Mutating a minibinder against the exonuclease Cas4

The target is the CRISPR-associated exonuclease Cas4 from Sulfolobaceae: MITGVSVKHYVFCPVILRVEGIGFGERLTEAMREGTEVEAEKVMAFLYPTLKAKEVIRKPYLKYRDLSGVPDYVLRFSYYSSPLDLKDSRRVSLDHKAQVLFYAYLMEMSGTVVKEAFLYYVPLERLIRIPYTYQSREYVERTIREIREIIRGGTGRHLRVTQEAKKCINCGFFYACRPRRQGKFFVREL

The starting binder has 63 residues: SFEEQENKNKKELTEELKKVLSDEEAKELTDESYEIWEDWGEGFTIIFKSKSGRPYEVWFEEQ

Computed backbone of the complex, before any changes:
Amino acid sequence: MITGVSVKHYVFCPVILRVEGIGFGERLTEAMREGTEVEAEKVMAFLYPTLKAKEVIRKPYLKYRDLSGVPDYVLRFSYYSSPLDLKDSRRVSLDHKAQVLFYAYLMEMSGTVVKEAFLYYVPLERLIRIPYTYQSREYVERTIREIREIIRGGTGRHLRVTQEAKKCINCGFFYACRPRRQGKFFVREL
Amino acid sequence: SFEEQENKNKKELTEELKKVLSDEEAKELTDESYEIWEDWGEGFTIIFKSKSGRPYEVWFEEQ
Repeated sequence: MITGVSVKHYVFCPVILRVEGIGFGERLTEAMREGTEVEAEKVMAFLYPTLKAKEVIRKPYLKYRDLSGVPDYVLRFSYYSSPLDLKDSRRVSLDHKAQVLFYAYLMEMSGTVVKEAFLYYVPLERLIRIPYTYQSREYVERTIREIREIIRGGTGRHLRVTQEAKKCINCGFFYACRPRRQGKFFVREL
Repeated sequence: SFEEQENKNKKELTEELKKVLSDEEAKELTDESYEIWEDWGEGFTIIFKSKSGRPYEVWFEEQ
């Protein structure tokens, strides 16, 4: 069973997937659980009208074949839906993006139209909207394949950074050139 | 150079953000935007709450 937590752990550090086999996961304390619920209610009171969602579903169970996940919320709009995760982190990171895109993938494969996913960083008060595109689907599918290979134990001997496209590692000196597009950020009121 | 233009663009973004955020918040969001861009590349939007409580967005456009 591959879950959103599996994807997050893989992108953060593939070695965690092996440690999970020992039966230890991260555990929340009593205080953390209470604080998380209160902050979630406040955050959703802000987000619901800001995003103009028609419906909010808390912690829906998503399943597609051997894949499953429970996003914090699914927002329903007029003709599509979006997963939304709350993060109690001041650091925006790629594993968070991968996790929420995995939820979008589960929704799409189950017949839901998905156009975007959201991350809300509670300490930062930052909402990040991530378009769900063809590239998103391909990224999630590649990630799932890589996780399956690790779980089978076949190629896990060199667990390193998750963007380990072996052929592109030799182009690794060159992928530093890819992200340097010229441009700038713009700001507007919604 | 790219570096010189990027520094100019960061200053411009910060000045735009100062119109709706404190100086410290504007600087922080500018740095955050560029850090995320460097990690993720294009294809995201940051939505934030201004000092007046109104929602705003920041996004990248290739020039």

The target site includes a strand from Arg126 to Pro131, the C-terminal stretch from Arg178 to Leu190, and nearby helices and loops. The binder has two helices followed by two strands, and at the outset it has no reliable placement on the target. Every structure and outcome here is computed, and none is measured.

The first design makes F2Y in the binder's first helix and T45S in its first strand, where no contacts can yet be assigned. The prediction is a worse binder. One mutation adds a hydroxyl and the other removes a methyl, but the placement stays uncertain and offers no explanation.

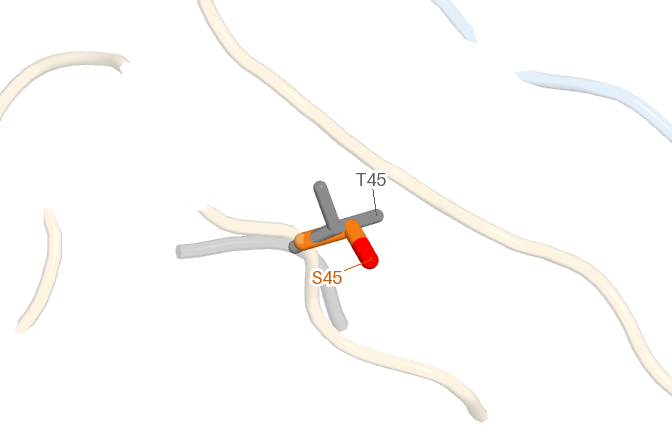
T45S is overlaid with the old side chain gray and the new one orange; target residues, blue in close-ups, are too distant to appear. Dashes in these pictures mark polar contacts in a single prediction; the discussion ignores those that don't recur across predictions.

Again from the start, W37Y shrinks an aromatic ring in the second helix, and Y56Q replaces one with an amide in the second strand. Predicted target binding is diminished. There is still no dependable interface to interpret.

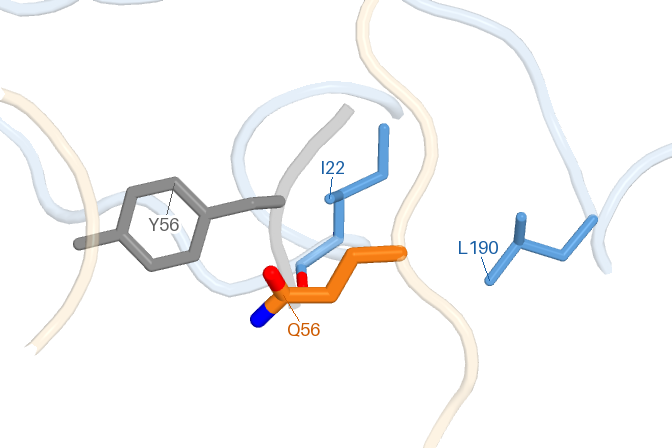
Y56Q is overlaid near target Ile22 and Leu190.

E25M and E32D remove one negative charge from the second helix and shorten the reach of another. The pair weakens computed affinity. This design also fails to settle on the target, so the start remains the running best.

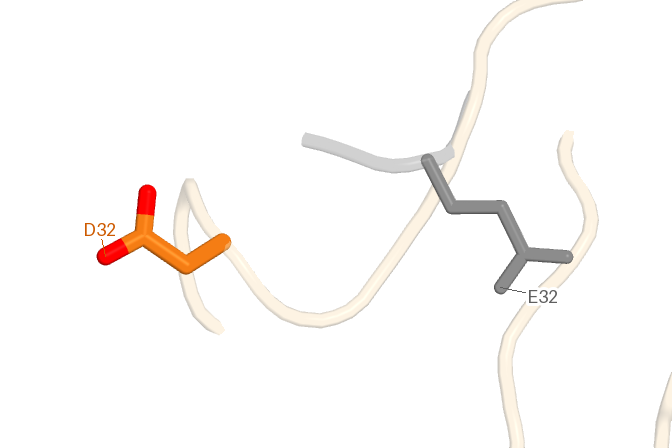
E32D is overlaid, with no target residue near enough to draw.

E12N replaces an acid in the first helix with a neutral amide, and T45S accompanies it. Predicted affinity is improved, and this design becomes the running best. Binder Asn12 now lies against target Phe185 and hydrogen-bonds to its backbone. Binder Ser45 pairs backbone to backbone with target Arg129 and also hydrogen-bonds to it separately. Since T45S fared worse alongside F2Y, the difference may lie with E12N or with keeping binder Phe2.

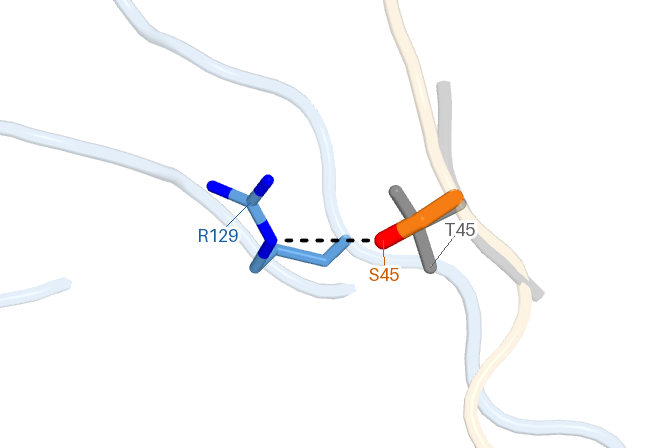
T45S is shown with target Arg129.

The next design makes I47V and K49E in the first strand. Binder Ile47 pairs with the backbone of target Leu127 and touches target Arg129 and Leu190, while binder Lys49 rests on target Phe46 and hydrogen-bonds to target Thr50. Per the model, the pair probably impairs recognition severely. No reliable placement survives. Valine may cover too little nonpolar surface, or glutamate may be a poor substitute for lysine beside an aromatic ring.

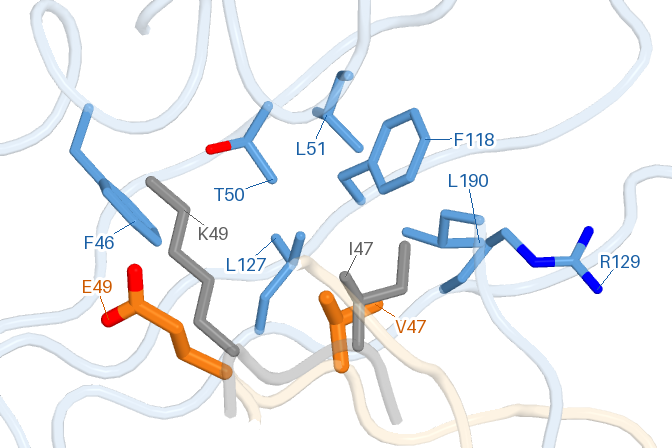
I47V and K49E are shown with target residues including Phe46, Thr50, Leu127 and Leu190.

E32D returns, now with F60M in the second strand. Binder Glu32 forms a salt bridge with target Arg126, and binder Phe60 lies against target Arg181 and Gly183 to Phe185. Modelling suggests that the binder loses much of its affinity. Its position becomes uncertain, perhaps because aspartate falls short of the arginine or because flexible methionine cannot replace a flat ring.

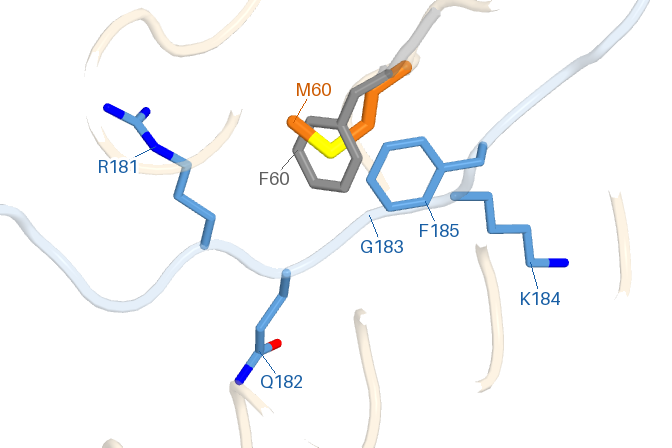
F60M is overlaid beside target Arg181 to Phe185.

D39W replaces a second-helix aspartate that grazes target Arg181, and P55I replaces a second-strand proline that contacts target Leu190 and pairs with its backbone. The result is a far worse predicted binder. It has no settled orientation. Proline may help to shape the strand for pairing, though the bulky tryptophan could equally be responsible.

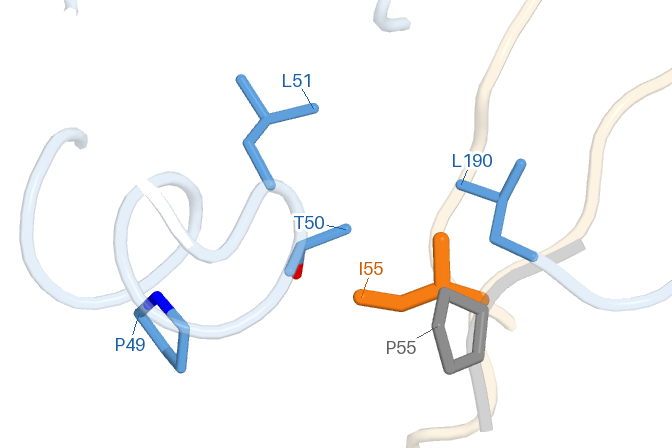
P55I is overlaid beside target Pro49, Thr50, Leu51 and Leu190.

F60L and E61A alter neighbours in the second strand. Binder Phe60 covers the target around Gly183, and binder Glu61 touches target Phe186 while pairing with the backbone of target Lys184. Modelled binding is greatly diminished, and the complex is no longer well defined. Both designs that replace Phe60 fare badly, which suggests that its ring matters, although each carries another mutation.

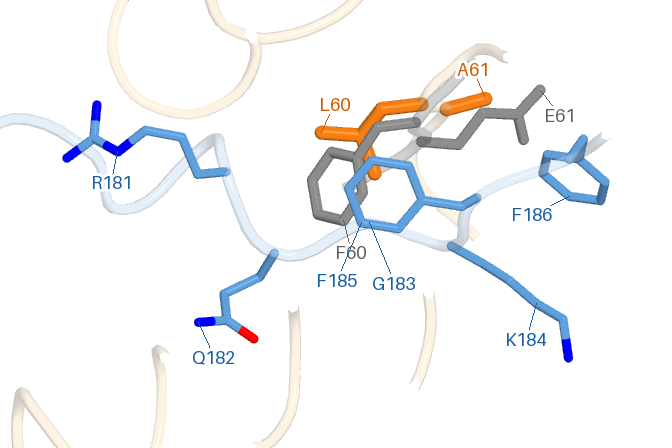
F60L and E61A are shown with target Arg181 to Phe186.

L29V shortens a second-helix leucine that leans on target Arg126, and G43S adds a side chain to a loop glycine that brushes target Pro131. Together they sharply weaken predicted affinity. The binder cannot be placed with confidence. Valine reaches less far and suits helices less well than leucine, but the loop change may also contribute.

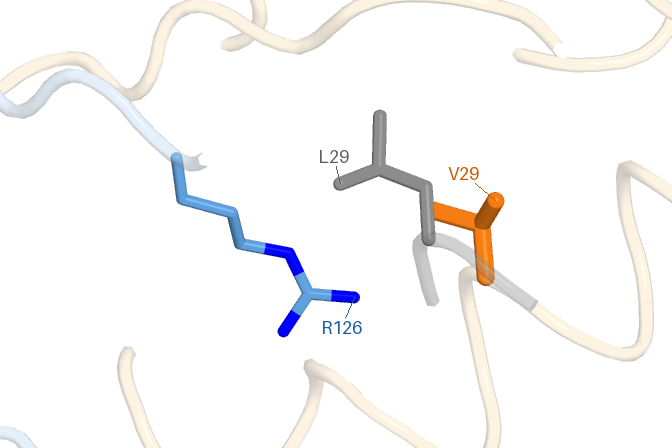
L29V is shown with target Arg126.

D39Y and S45F introduce aromatic rings. Binder Asp39 has only marginal contact with target Arg181, whereas binder Ser45 hydrogen-bonds to target Arg129. Computed affinity is heavily compromised, and no clear binding mode remains. Phenylalanine lacks serine's hydroxyl and may crowd the paired strands. Alternatively, position 39 may resist large rings, which would also fit the result with D39W.

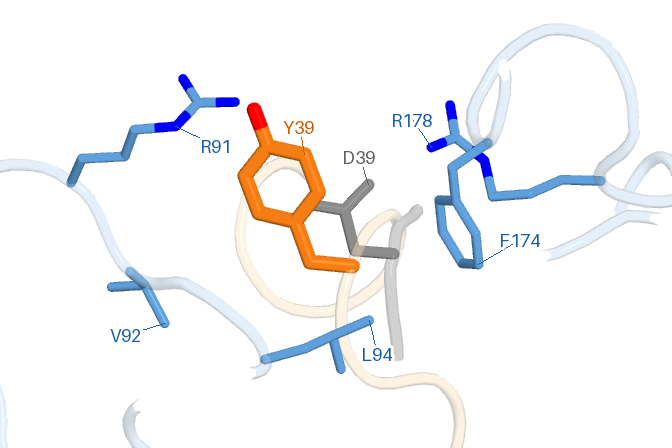
D39Y is overlaid near target Arg91, Val92, Leu94, Phe174 and Arg178.

E42D and G43P change the loop before the first strand, where binder Glu42 has no lasting target contact and binder Gly43 skims target Pro131. Per the model, recognition is probably much enhanced, and both mutations join E12N and T45S in the running best. Binder Asp42 forms a salt bridge with target Lys97, while binder Pro43 lightly touches target Pro131 and Arg181. Proline may stiffen the loop and present the shorter acid to the lysine, but their effects cannot be separated. Elsewhere, binder Ser33 gains contact with target Phe185, and binder Asn12 loses its hydrogen bond to that residue, so the bond appears dispensable.

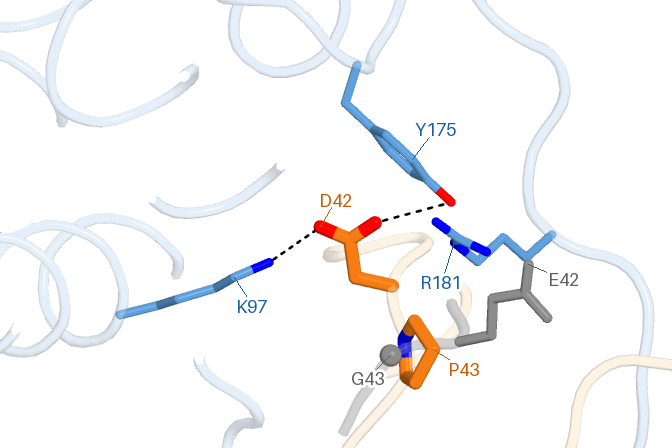
E42D and G43P are shown with target Lys97, Tyr175 and Arg181.

On this background, F2Y is combined with S33F in the second helix. Binder Phe2 just reaches target Gln182, and binder Ser33 sits against target Phe185. Modelling suggests a large loss of affinity. The placement becomes unreliable, leaving no contacts to explain why, although F2Y was also part of an earlier unfavorable pair.

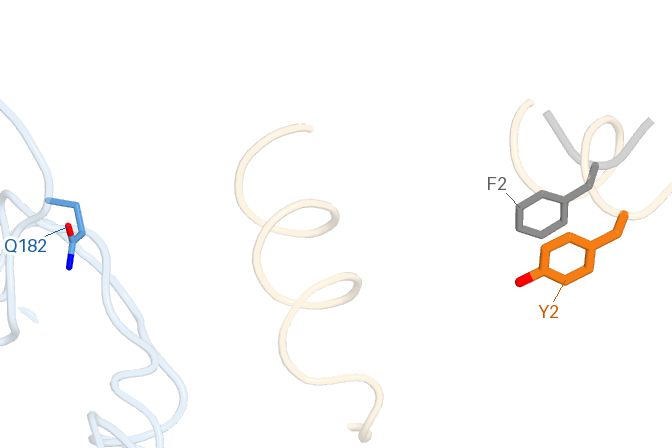
F2Y is shown with target Gln182.

L13I alters a first-helix leucine that rests on target Phe185, and I46F enlarges a first-strand isoleucine in slight contact with target Arg126 to Ile128. The prediction is a far worse binder. Yet binder Ile13 now touches target Phe185 to Val187, and binder Phe46 meets target Arg126 and Ile128. The cost may lie elsewhere, since binder Trp37 loses its hydrogen bond to the backbone of target Arg181 and binder Trp40 leaves target Ser93. More local contact does not guarantee a better design.

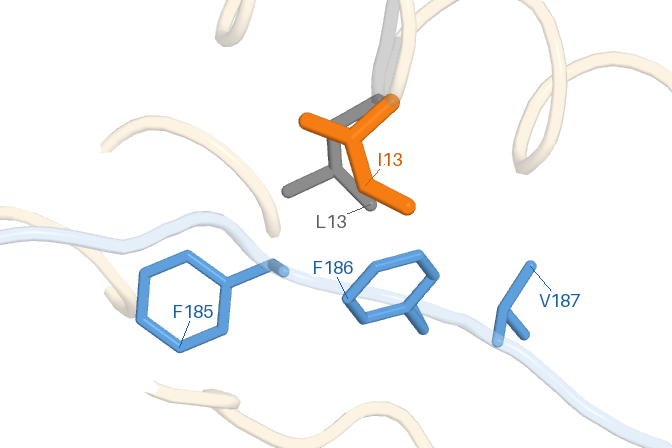
L13I is shown with target Phe185, Phe186 and Val187.

L29F enlarges the binder leucine beside target Arg126, and V58A trims a second-strand valine that contacts target Phe185. Predicted binding is strongly diminished. Binder Phe29 finds no steady partner, binder Ala58 only grazes target Phe186 and Val187, and binder Ser33 parts from target Phe185. Poorer packing at either mutated position is a plausible cause.

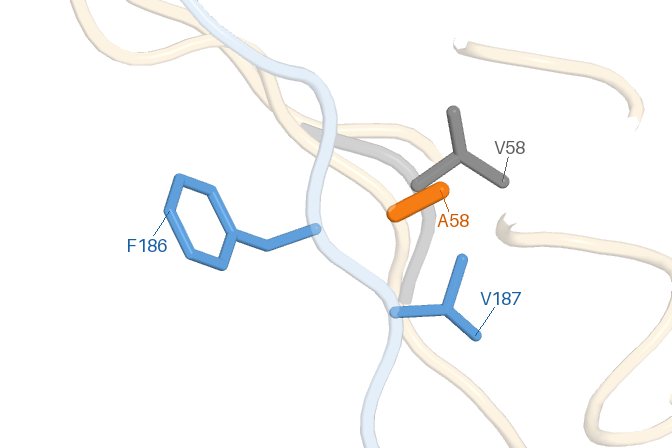
V58A is overlaid near target Phe186 and Val187.

S33F is next paired with W37F, one helical turn away. Both old residues touch target Phe185, and binder Trp37 also contacts target Arg180 and hydrogen-bonds to the backbone of target Arg181. The pair improves predicted affinity and is carried into the running best. Binder Phe33 lies against target Phe185, while binder Phe37 rests on target Arg181 and hydrogen-bonds to it through its own backbone. The smaller ring at 37 may make room for the new ring at 33. That would fit the poor result of S33F with tryptophan still present, though F2Y could also explain that result.

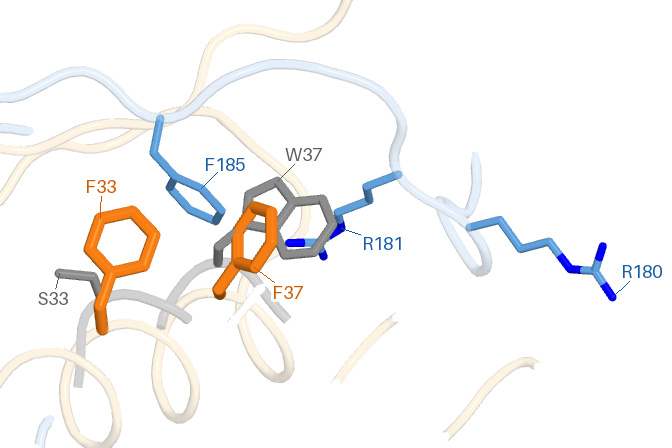
S33F and W37F are shown with target Arg180, Arg181 and Phe185.

N7K in the first helix and E38M in the second replace residues with no persistent target contact. Modelling suggests that the binder retains about the same affinity, and the running best is unchanged. Binder Lys7 still finds no partner, and binder Met38 reaches target Pro179, a contact that seems to add little.

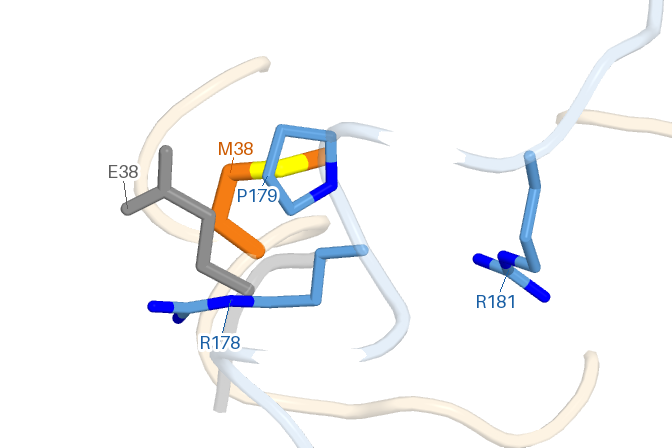
E38M is shown with target Arg178, Pro179 and Arg181.

The best design overall carries E12N, S33F, W37F, E42D, G43P and T45S. Its interface is modelled with confidence, and it is predicted to bind far better than the start.

Its sequence is: SFEEQENKNKKNLTEELKKVLSDEEAKELTDEFYEIFEDWGDPFSIIFKSKSGRPYEVWFEEQ

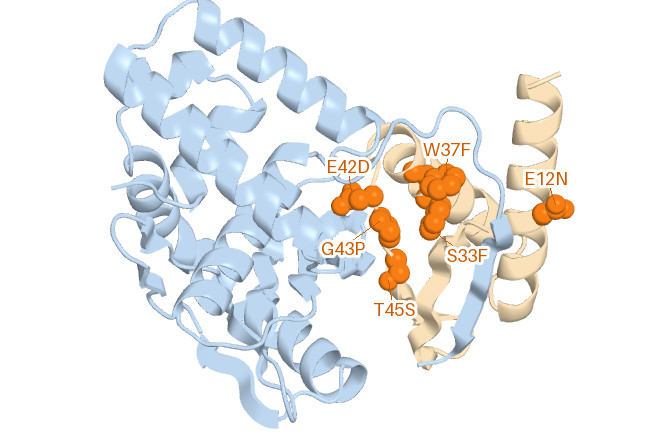
The final complex shows the target in pale blue and the binder in pale orange, with side chains that differ from the start as orange spheres.

The predictions favor a binder that pairs its strands with the target's. In the first strand, a small polar residue at 45 and isoleucine at 47 align with target Arg129 and Leu127, and lysine at 49 meets target Phe46. From the second strand onward, binder Pro55, Glu57, Trp59, Glu61 and Gln63 pair with the target backbone from Leu190 back to Gln182, while binder Val58 touches target Val187. Binder Leu13, Phe33, Tyr34 and Phe60 give target Phe185 a largely aromatic surround, with binder Phe37 on target Arg181 nearby. Binder Trp40 covers target Val92, Leu94, Ile128 and Ile130. Acids meet the target's positive charges: glutamate at 32, alongside leucine at 29, for target Arg126, and aspartate at 42, followed by proline, for target Lys97.

Because the mutations come in pairs, warnings about single positions remain inferences. With that limit, the predictions favor keeping binder Phe2, Leu13, Leu29, Lys49 and Pro55, avoiding large rings at 39, 45 and 46, and preserving the size of the side chains at 32, 47, 58 and 60.